# Reading an antibody interface on acylphosphatase

The starting design is an antibody Fv set against an acylphosphatase from Eubacteriales. All structures and binding outcomes here come from computation, not measurement.

Target sequence: MIRKHLYVMGRVQGVGFRFFAQRQAAAFHLSGYVQNLDNGMVELEIQGEPEDIEKFLLAVSRGTTWIQPERIWQEDMPVTPESGFYRKG

Starting design: VH: QVQLVQSGAEVKKPGASVKVSCKASGYTFTKFWIQWVRQAPGQGLEWMGEINPRDGTTEYTENFKDRVTMTRDTSTSTVYMELSSLRSEDTAVYYCARPPGDPGLPNGLAVWGQGTLVTVSS VL: DIQMTQSPSSLSASVGDRVTITCGASENIDDDLNWYQQKPGKAPKLLIYGADTLEDGVPSRFSGSGSGTDFTLTISSLQPEDFATYYCQNIYSGLATFGQGTKVEIK

Backbone model:
Amino acid sequence: MIRKHLYVMGRVQGVGFRFFAQRQAAAFHLSGYVQNLDNGMVELEIQGEPEDIEKFLLAVSRGTTWIQPERIWQEDMPVTPESGFYRKG
Amino acid sequence: QVQLVQSGAEVKKPGASVKVSCKASGYTFTKFWIQWVRQAPGQGLEWMGEINPRDGTTEYTENFKDRVTMTRDTSTSTVYMELSSLRSEDTAVYYCARPPGDPGLPNGLAVWGQGTLVTVSS
Amino acid sequence: DIQMTQSPSSLSASVGDRVTITCGASENIDDDLNWYQQKPGKAPKLLIYGADTLEDGVPSRFSGSGSGTDFTLTISSLQPEDFATYYCQNIYSGLATFGQGTKVEIK
Repeated sequence: MIRKHLYVMGRVQGVGFRFFAQRQAAAFHLSGYVQNLDNGMVELEIQGEPEDIEKFLLAVSRGTTWIQPERIWQEDMPVTPESGFYRKG
Repeated sequence: QVQLVQSGAEVKKPGASVKVSCKASGYTFTKFWIQWVRQAPGQGLEWMGEINPRDGTTEYTENFKDRVTMTRDTSTSTVYMELSSLRSEDTAVYYCARPPGDPGLPNGLAVWGQGTLVTVSS
Repeated sequence: DIQMTQSPSSLSASVGDRVTITCGASENIDDDLNWYQQKPGKAPKLLIYGADTLEDGVPSRFSGSGSGTDFTLTISSLQPEDFATYYCQNIYSGLATFGQGTKVEIK
């Protein structure tokens, strides 16, 4: 089990990203949160098994018609006891 | 100039299939998903699904998932929408569409195909 | 499924009028909503995405507002070229859905 801090840049706000992220996190058994930032980025923390996190990152990079990520910045961080994936802020 | 150019009108009998093409030009074909939307005569817009031209990944609405297949050919920059087991209520104009790209760039505006009329008559 | 309900279904207005069209979602969709304009025999044209962001080249008399379940498209001073049908579209879920449309007609 690992935890990652993510910043996603591109057309990622106002395009259904939060619901998409919640849906993907549920499918890949991840906990954490998703949050829109005032600078236009989306911030996430995702926690789970390394292979499930890789599937999540691939799904994010693929996007949808409207979700058009250009860059994903990631950093490892400490795990914490957590269940569920939620909207922060 | 960014364009989506669709194949011509089709007339089909109930139970048949139709395959509509949508040829992209003027941008990097694999950069943007293509969605399909239809409109029955005098009715509103109905979203059918979407395809990622880079890897062929698709998403379909529940109403169409058992009858629609979307594919692409990267060598011709063309996506296809095939609808099977046609019924009279499938008579509609079918549109392909690309979302907006980067603001301020020539390929930054949303683009729709001209539409393809499919008529299903007994 | 998230259902989108537009109001009114149609309206009559004069050039220069302020026009307001509403779109209600059956559940919270944040600000993940588009507005389209469609003229007879033409493909739809994207006006607004993300509830309030105008597409490049769209006149500033068009504006969008709202979040959650209640959204509004406003035309501040109706022009002759604005007589059309307007659609909202939810893009919150992976299965995008359109409202039924609002036809704006000459009075």

Numbering runs sequentially along each chain. Antibody residues are marked heavy-chain or light-chain, and unmarked residues belong to the target.

The heavy chain lies against helical Arg62, the Gly63–Trp66 loop, and strand residues Arg11 and Gln68. The light chain covers the Gly14–Gly16 loop and helical Phe19, and forms salt bridges with Arg18 and Arg87. Both chains touch Trp66. Each variant is compared with the incumbent, the best design so far.

## Around Trp66 and Phe19

The first variant changes light-chain aspartate 30 to glutamine and light-chain isoleucine 91 to valine. The aspartate forms salt bridges with Arg18 and Arg87, and the isoleucine packs against Val15 and Trp66. Predicted binding is weaker. Valine keeps both partners, while glutamine hydrogen-bonds and packs with Arg18 alone, and heavy-chain Pro100 loses a backbone hydrogen bond to Arg11. The lost salt bridges are a plausible cause, though the mutations are not separated.

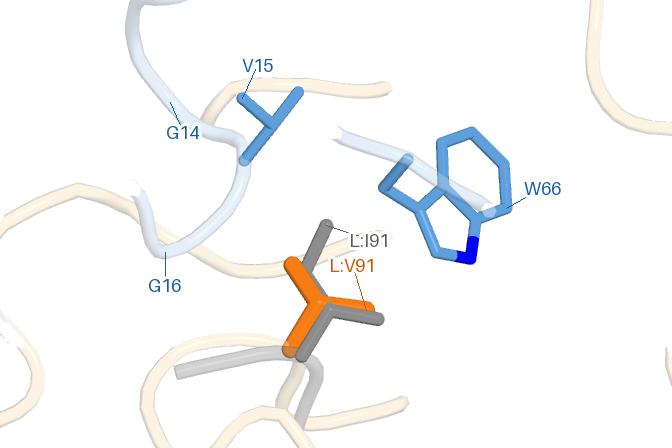
Light-chain isoleucine 91 (old side chain, gray) to valine (new, orange), with target Gly14, Val15, Gly16 and Trp66 in blue. These views use one predicted model apiece and draw its polar contacts as dashes; the text follows the consensus of the predictions, so the two can differ.

Mutating heavy-chain proline 99 to arginine replaces a CDR-H3 ring that rests on Thr65. The variant badly underperforms in silico, and no reliable pose emerges. A long, charged side chain may not fit where the compact proline sits.

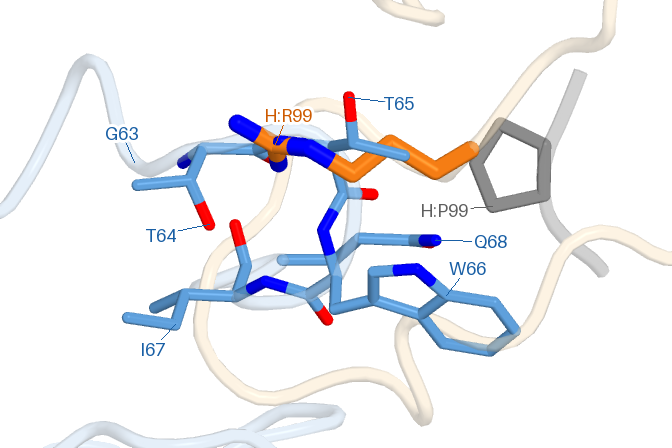
Heavy-chain proline 99 to arginine, overlaid on the earlier pose near target Thr65 and Trp66.

In CDR-L3, light-chain serine 93 to aspartate alters a contact with Phe19. Predicted binding is stronger, and this variant becomes the incumbent. Aspartate touches the same ring, so the contacts do not explain the gain, although negative charge may suit this arginine-rich face.

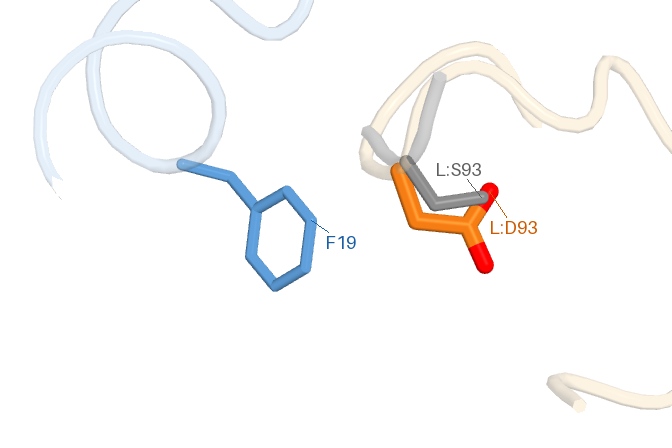
Light-chain serine 93 to aspartate, beside target Phe19.

## The Arg11 strand and the loop after Arg62

Light-chain tyrosine 49 to leucine changes a framework residue that packs against Arg11. Predicted binding is much weaker, and the complex cannot be placed with confidence. An aromatic ring can support arginine's flat, charged end, which leucine probably does poorly.

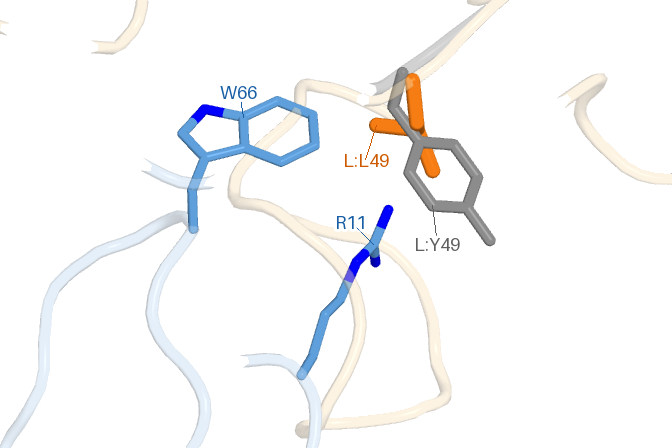
Light-chain tyrosine 49 to leucine, overlaid on the earlier pose with target Arg11 and Trp66.

Next comes heavy-chain tryptophan 33 to phenylalanine. The CDR-H1 tryptophan covers Arg62 through Thr65 and hydrogen-bonds to the backbone of Arg62 and Thr64. This variant outperforms the incumbent in silico and replaces it. Phenylalanine covers the same residues without those bonds, while heavy-chain Thr57 loses contact with Arg62 and light-chain Asp32 stops packing on Val15. The hydrogen bonds appear dispensable, and the smaller ring may fit better.

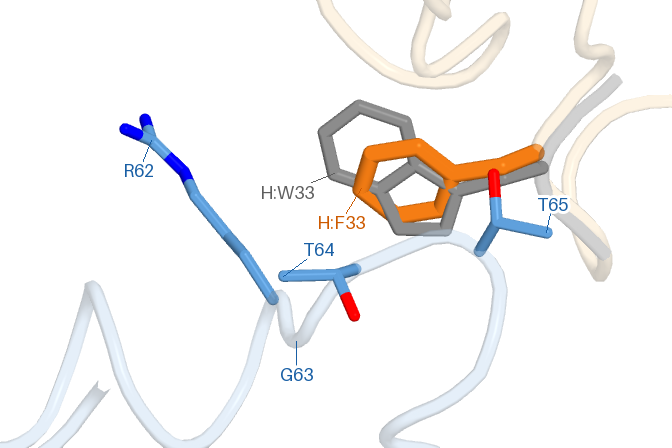
Heavy-chain tryptophan 33 to phenylalanine, against target Arg62 through Thr65.

Heavy-chain aspartate 102 to leucine removes a negative charge close to the similarly charged Glu70. Predicted binding is essentially unchanged, so the incumbent stays. Leucine packs against Gly10, Arg11 and Glu70, suggesting that the repulsion costs little or that the mutation brings an offsetting cost.

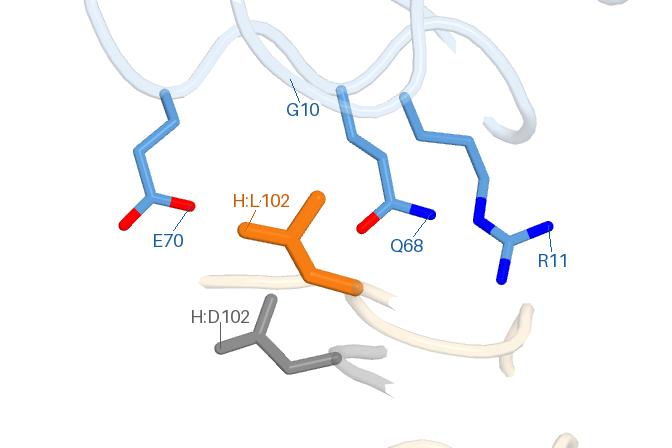
Heavy-chain aspartate 102 to leucine, near target Gly10, Arg11 and Glu70.

Heavy-chain proline 100 to arginine is paired with light-chain aspartate 30 to glutamine. The proline packs against Arg11 and Trp66, with a backbone hydrogen bond to Gln68, and the aspartate bridges Arg18 and Arg87. The pair underperforms by a wide margin in silico, leaving the pose uncertain. Arginine may crowd and repel Arg11, but the accompanying loss of light-chain charge could contribute.

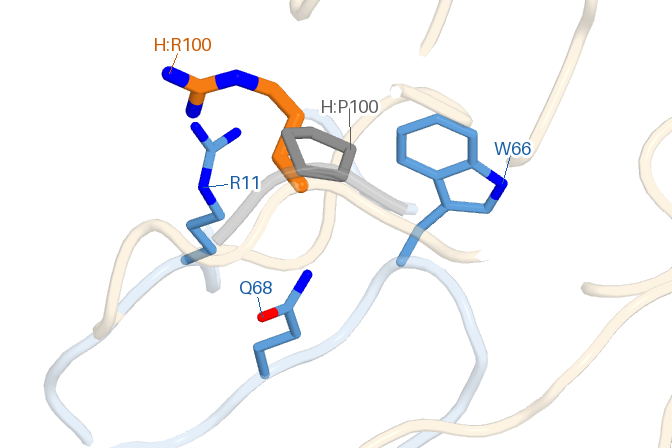
Heavy-chain proline 100 to arginine, overlaid on the earlier pose with target Arg11, Trp66 and Gln68.

## Beside Arg18 and Arg62

Light-chain aspartate 31 to serine alters a CDR-L1 residue that only grazes Gly14 and Arg18. Predicted binding holds level, and the mutation is not kept. Serine grazes Gly14 alone, and among other shifts Arg11 trades a salt bridge with light-chain Glu55 for a backbone hydrogen bond with heavy-chain Pro100. The aspartate apparently contributes little.

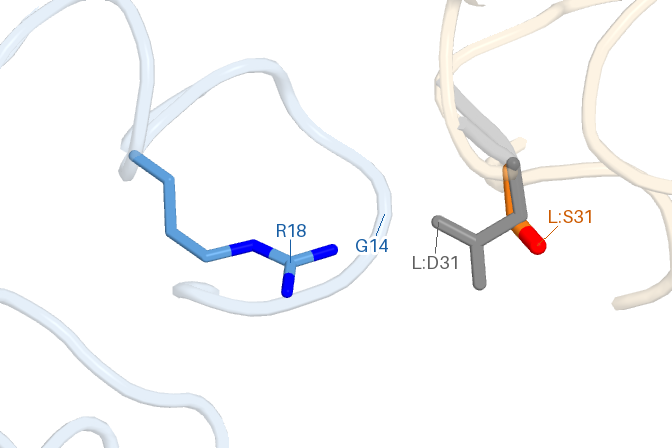
Light-chain aspartate 31 to serine, near target Gly14 and Arg18.

Another variant combines heavy-chain phenylalanine 33 to asparagine with light-chain aspartate 31 to histidine. The ring covers Arg62 through Thr65, while the aspartate skims Gly14 and Arg18. Predicted binding is far weaker, with no dependable pose. Losing the ring is the likelier cause, though histidine may also sit poorly beside Arg18.

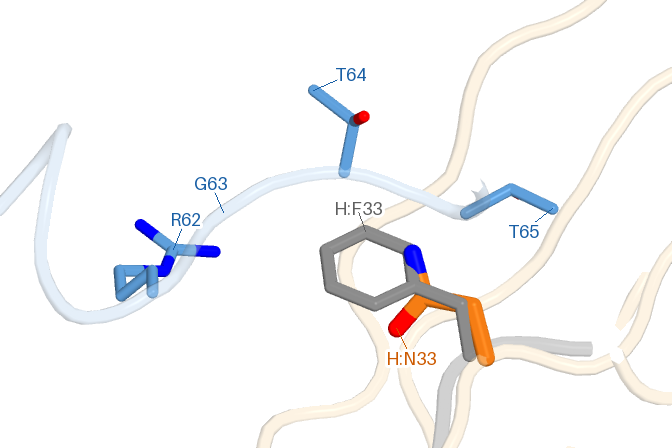
Heavy-chain phenylalanine 33 to asparagine, with target Arg62 through Thr65.

In CDR-H2, heavy-chain aspartate 55 to glutamine neutralizes the salt-bridge partner of Arg62. The variant underperforms in silico. Glutamine merely packs against the arginine, and a new hydrogen bond from light-chain Tyr49 to Arg11 does not compensate. The charge itself seems to matter.

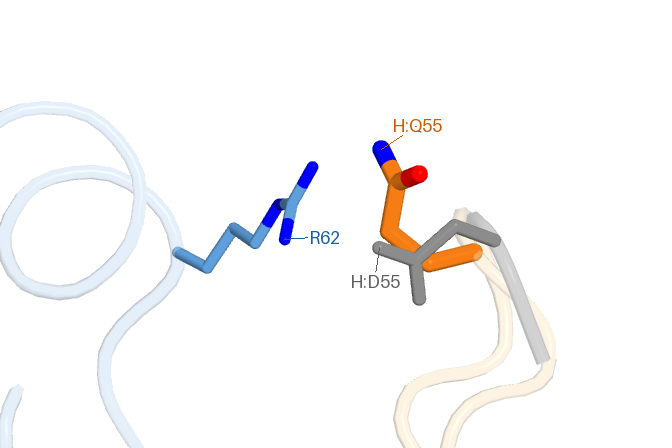
Heavy-chain aspartate 55 to glutamine, beside target Arg62.

## The heavy chain over Thr65 and Trp66

Heavy-chain proline 99 to glycine removes a ring that, in the incumbent, touches both Thr65 and Trp66. Predicted binding is far weaker, and the pose is unresolved. Since large arginine and tiny glycine both fare badly, proline probably supplies a particular shape and backbone stiffness.

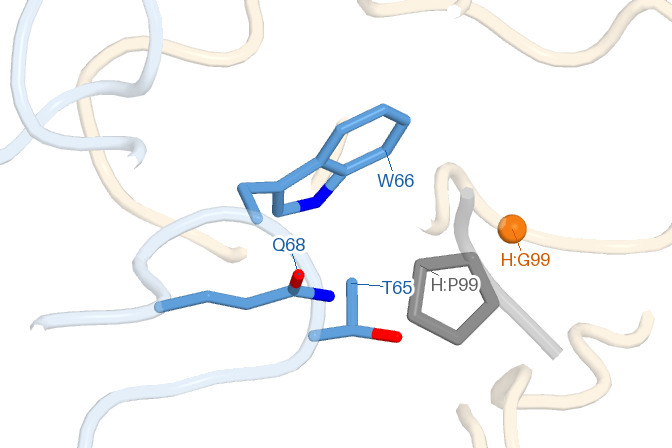
Heavy-chain proline 99 to glycine, with target Thr65, Trp66 and Gln68.

Next door, heavy-chain proline 100 to alanine trims the residue that packs against Arg11 and Trp66 and bonds through its backbone to Gln68. This variant underperforms severely in silico and yields no trustworthy pose. Alanine adds neither bulk nor charge, so the loss of proline's packing or loop constraint is probably enough to do the damage.

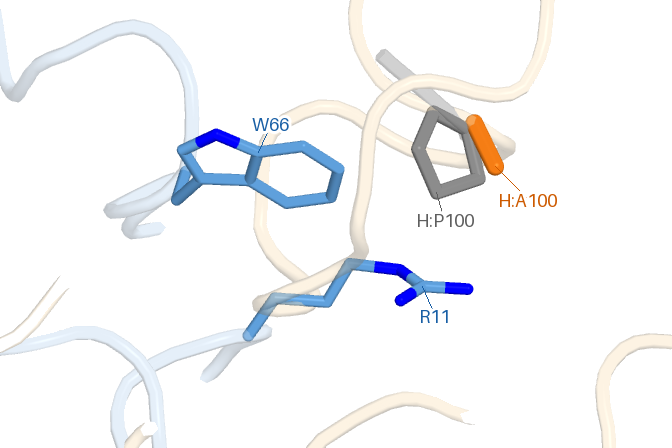
Heavy-chain proline 100 to alanine, overlaid on the earlier pose with target Arg11 and Trp66.

Heavy-chain phenylalanine 33 to aspartate puts a charge in place of the ring covering Arg62 through Thr65. Predicted binding is much weaker. Aspartate touches only Thr65, hydrogen-bonding to its side chain and backbone. Meanwhile heavy-chain Glu50 loses its bond to that backbone, and light-chain Leu46 leaves Trp66. New polar contacts seem a poor substitute for broad aromatic coverage.

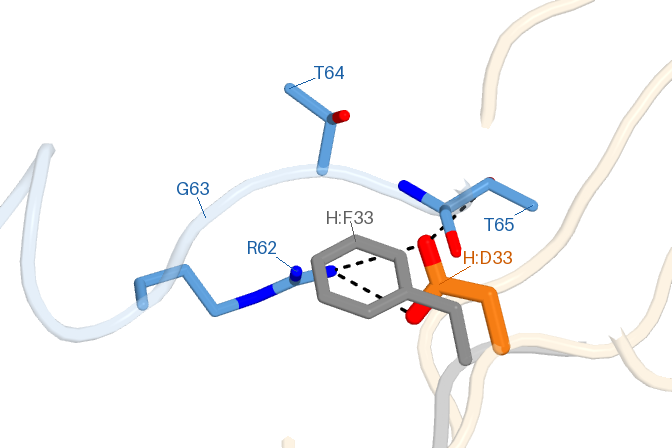
Heavy-chain phenylalanine 33 to aspartate, with target Arg62 through Thr65.

Heavy-chain phenylalanine 33 to serine comes with light-chain aspartate 30 to glutamate, changing both the cover over Arg62 through Thr65 and the partner of Arg18 and Arg87. The result falls far below the incumbent in silico, without a credible pose. This fits a need for the ring, although glutamate's extra length is not tested alone.

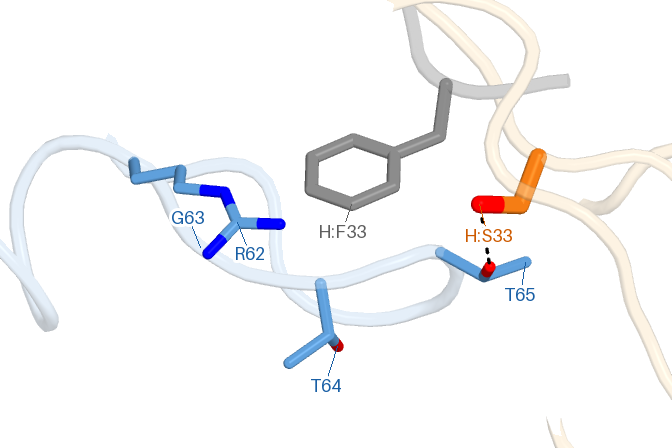
Heavy-chain phenylalanine 33 to serine, with target Arg62 through Thr65.

## The light-chain loops and CDR-H3

Light-chain tyrosine 92 to asparagine replaces a residue that packs against Phe19 and, in the incumbent, hydrogen-bonds to Arg87. Predicted binding weakens. Asparagine still touches Phe19 but loses the bond, and light-chain Glu55 loses its salt bridge with Arg11. Tyrosine's ring and reach probably let it serve both partners.

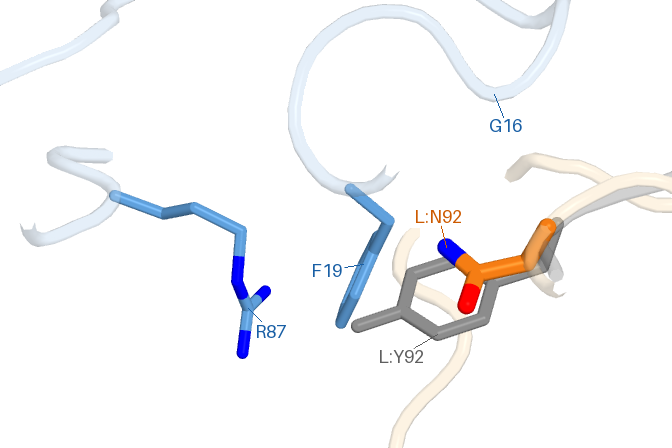
Light-chain tyrosine 92 to asparagine, with target Gly16, Phe19 and Arg87.

Light-chain aspartate 31 to glutamate is joined by light-chain isoleucine 91 to valine. The aspartate brushes Gly14 and Arg18, and the isoleucine rests on Val15 and Trp66. Together the mutations outperform the incumbent in silico, and both are carried forward. Glutamate forms a salt bridge with Arg18 and a hydrogen bond to Asn36, valine keeps its partners, and heavy-chain Phe33 loses contact with Arg62. Glutamate's longer reach is an attractive explanation, but neither mutation is isolated.

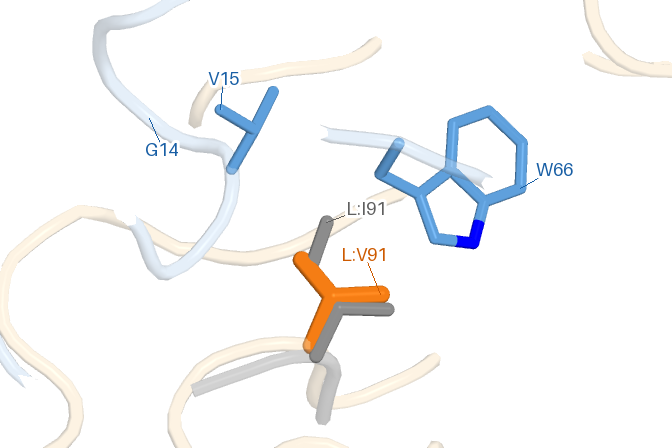
Light-chain isoleucine 91 to valine, with target Gly14, Val15 and Trp66.

Heavy-chain aspartate 102 to leucine returns, now with light-chain glycine 50 to serine. The aspartate lies near Glu70, and the CDR-L2 glycine scarcely meets Gly14. The variant roughly ties in silico, and neither mutation is retained. Leucine again packs against Gly10, Arg11 and Glu70, while serine hydrogen-bonds to the backbone of Gln13 and Gly14. Other contacts form too, but the salt bridge from light-chain Glu55 to Arg11 disappears, perhaps cancelling the gains.

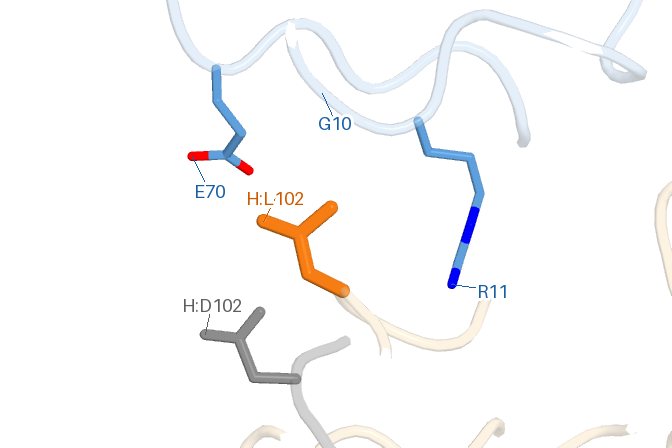
Heavy-chain aspartate 102 to leucine, with the old binder overlaid on the new pose near target Gly10, Arg11 and Glu70.

Heavy-chain proline 100 to aspartate accompanies light-chain aspartate 93 to serine. The proline engages Arg11, Trp66 and Gln68, and the aspartate touches Phe19. Predicted binding is far weaker, and no convincing pose is found. The serine undoes an earlier gain, but earlier designs dock with it, so losing the proline is probably the larger problem.

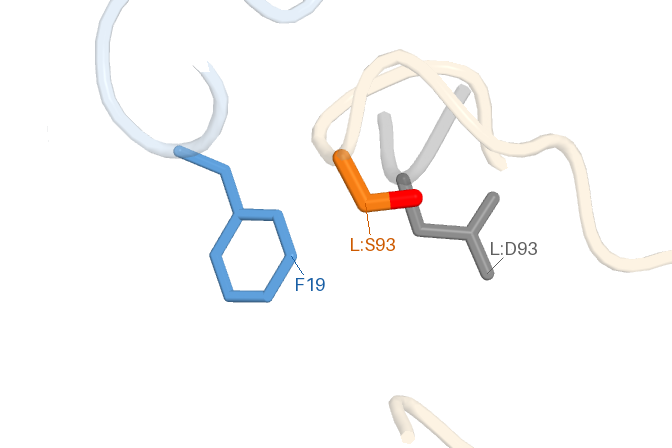
Light-chain aspartate 93 to serine, beside target Phe19.

## What the target asks of a binder

The best design carries heavy-chain tryptophan 33 to phenylalanine and three light-chain mutations: aspartate 31 to glutamate, isoleucine 91 to valine and serine 93 to aspartate. Its predicted binding is far stronger than the starting design's, and its interface is modelled with confidence.

Final design: VH: QVQLVQSGAEVKKPGASVKVSCKASGYTFTKFFIQWVRQAPGQGLEWMGEINPRDGTTEYTENFKDRVTMTRDTSTSTVYMELSSLRSEDTAVYYCARPPGDPGLPNGLAVWGQGTLVTVSS VL: DIQMTQSPSSLSASVGDRVTITCGASENIDEDLNWYQQKPGKAPKLLIYGADTLEDGVPSRFSGSGSGTDFTLTISSLQPEDFATYYCQNVYDGLATFGQGTKVEIK

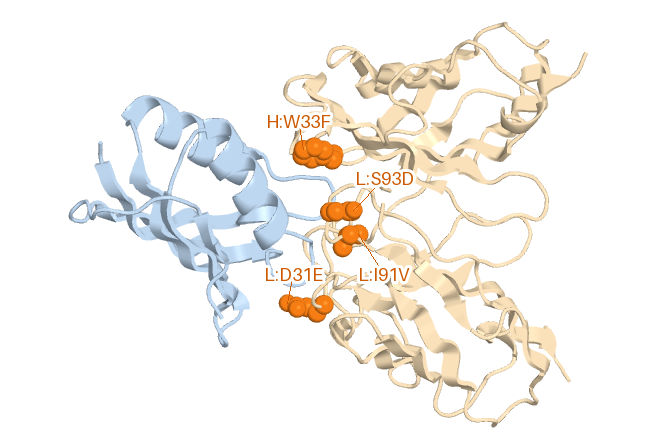
The final complex, with the target pale blue, the binder pale orange and side chains that differ from the start as orange spheres.

The predictions favor rings at the core: heavy-chain Pro99 and Pro100 against Thr65, Trp66 and Arg11, heavy-chain Phe33 over Gly63 through Thr65, light-chain Tyr49 against Arg11, and light-chain Tyr92 against Phe19. Light-chain Val91 provides a compact hydrophobic contact with Val15 and Trp66.

Around that core, they favor acidic side chains that reach the target's arginines: heavy-chain Asp55 for Arg62 and, on evidence from paired mutations, light-chain Asp30 for Arg18 and Arg87 and light-chain Glu31 for Arg18. Light-chain Asp93 is also preferred, though it forms no salt bridge.

The changes to avoid, on these predictions, are replacing either proline, giving up the aromatic rings and neutralizing those salt bridges. Extra contacts near Glu70 or Gln13 bring no clear predicted benefit.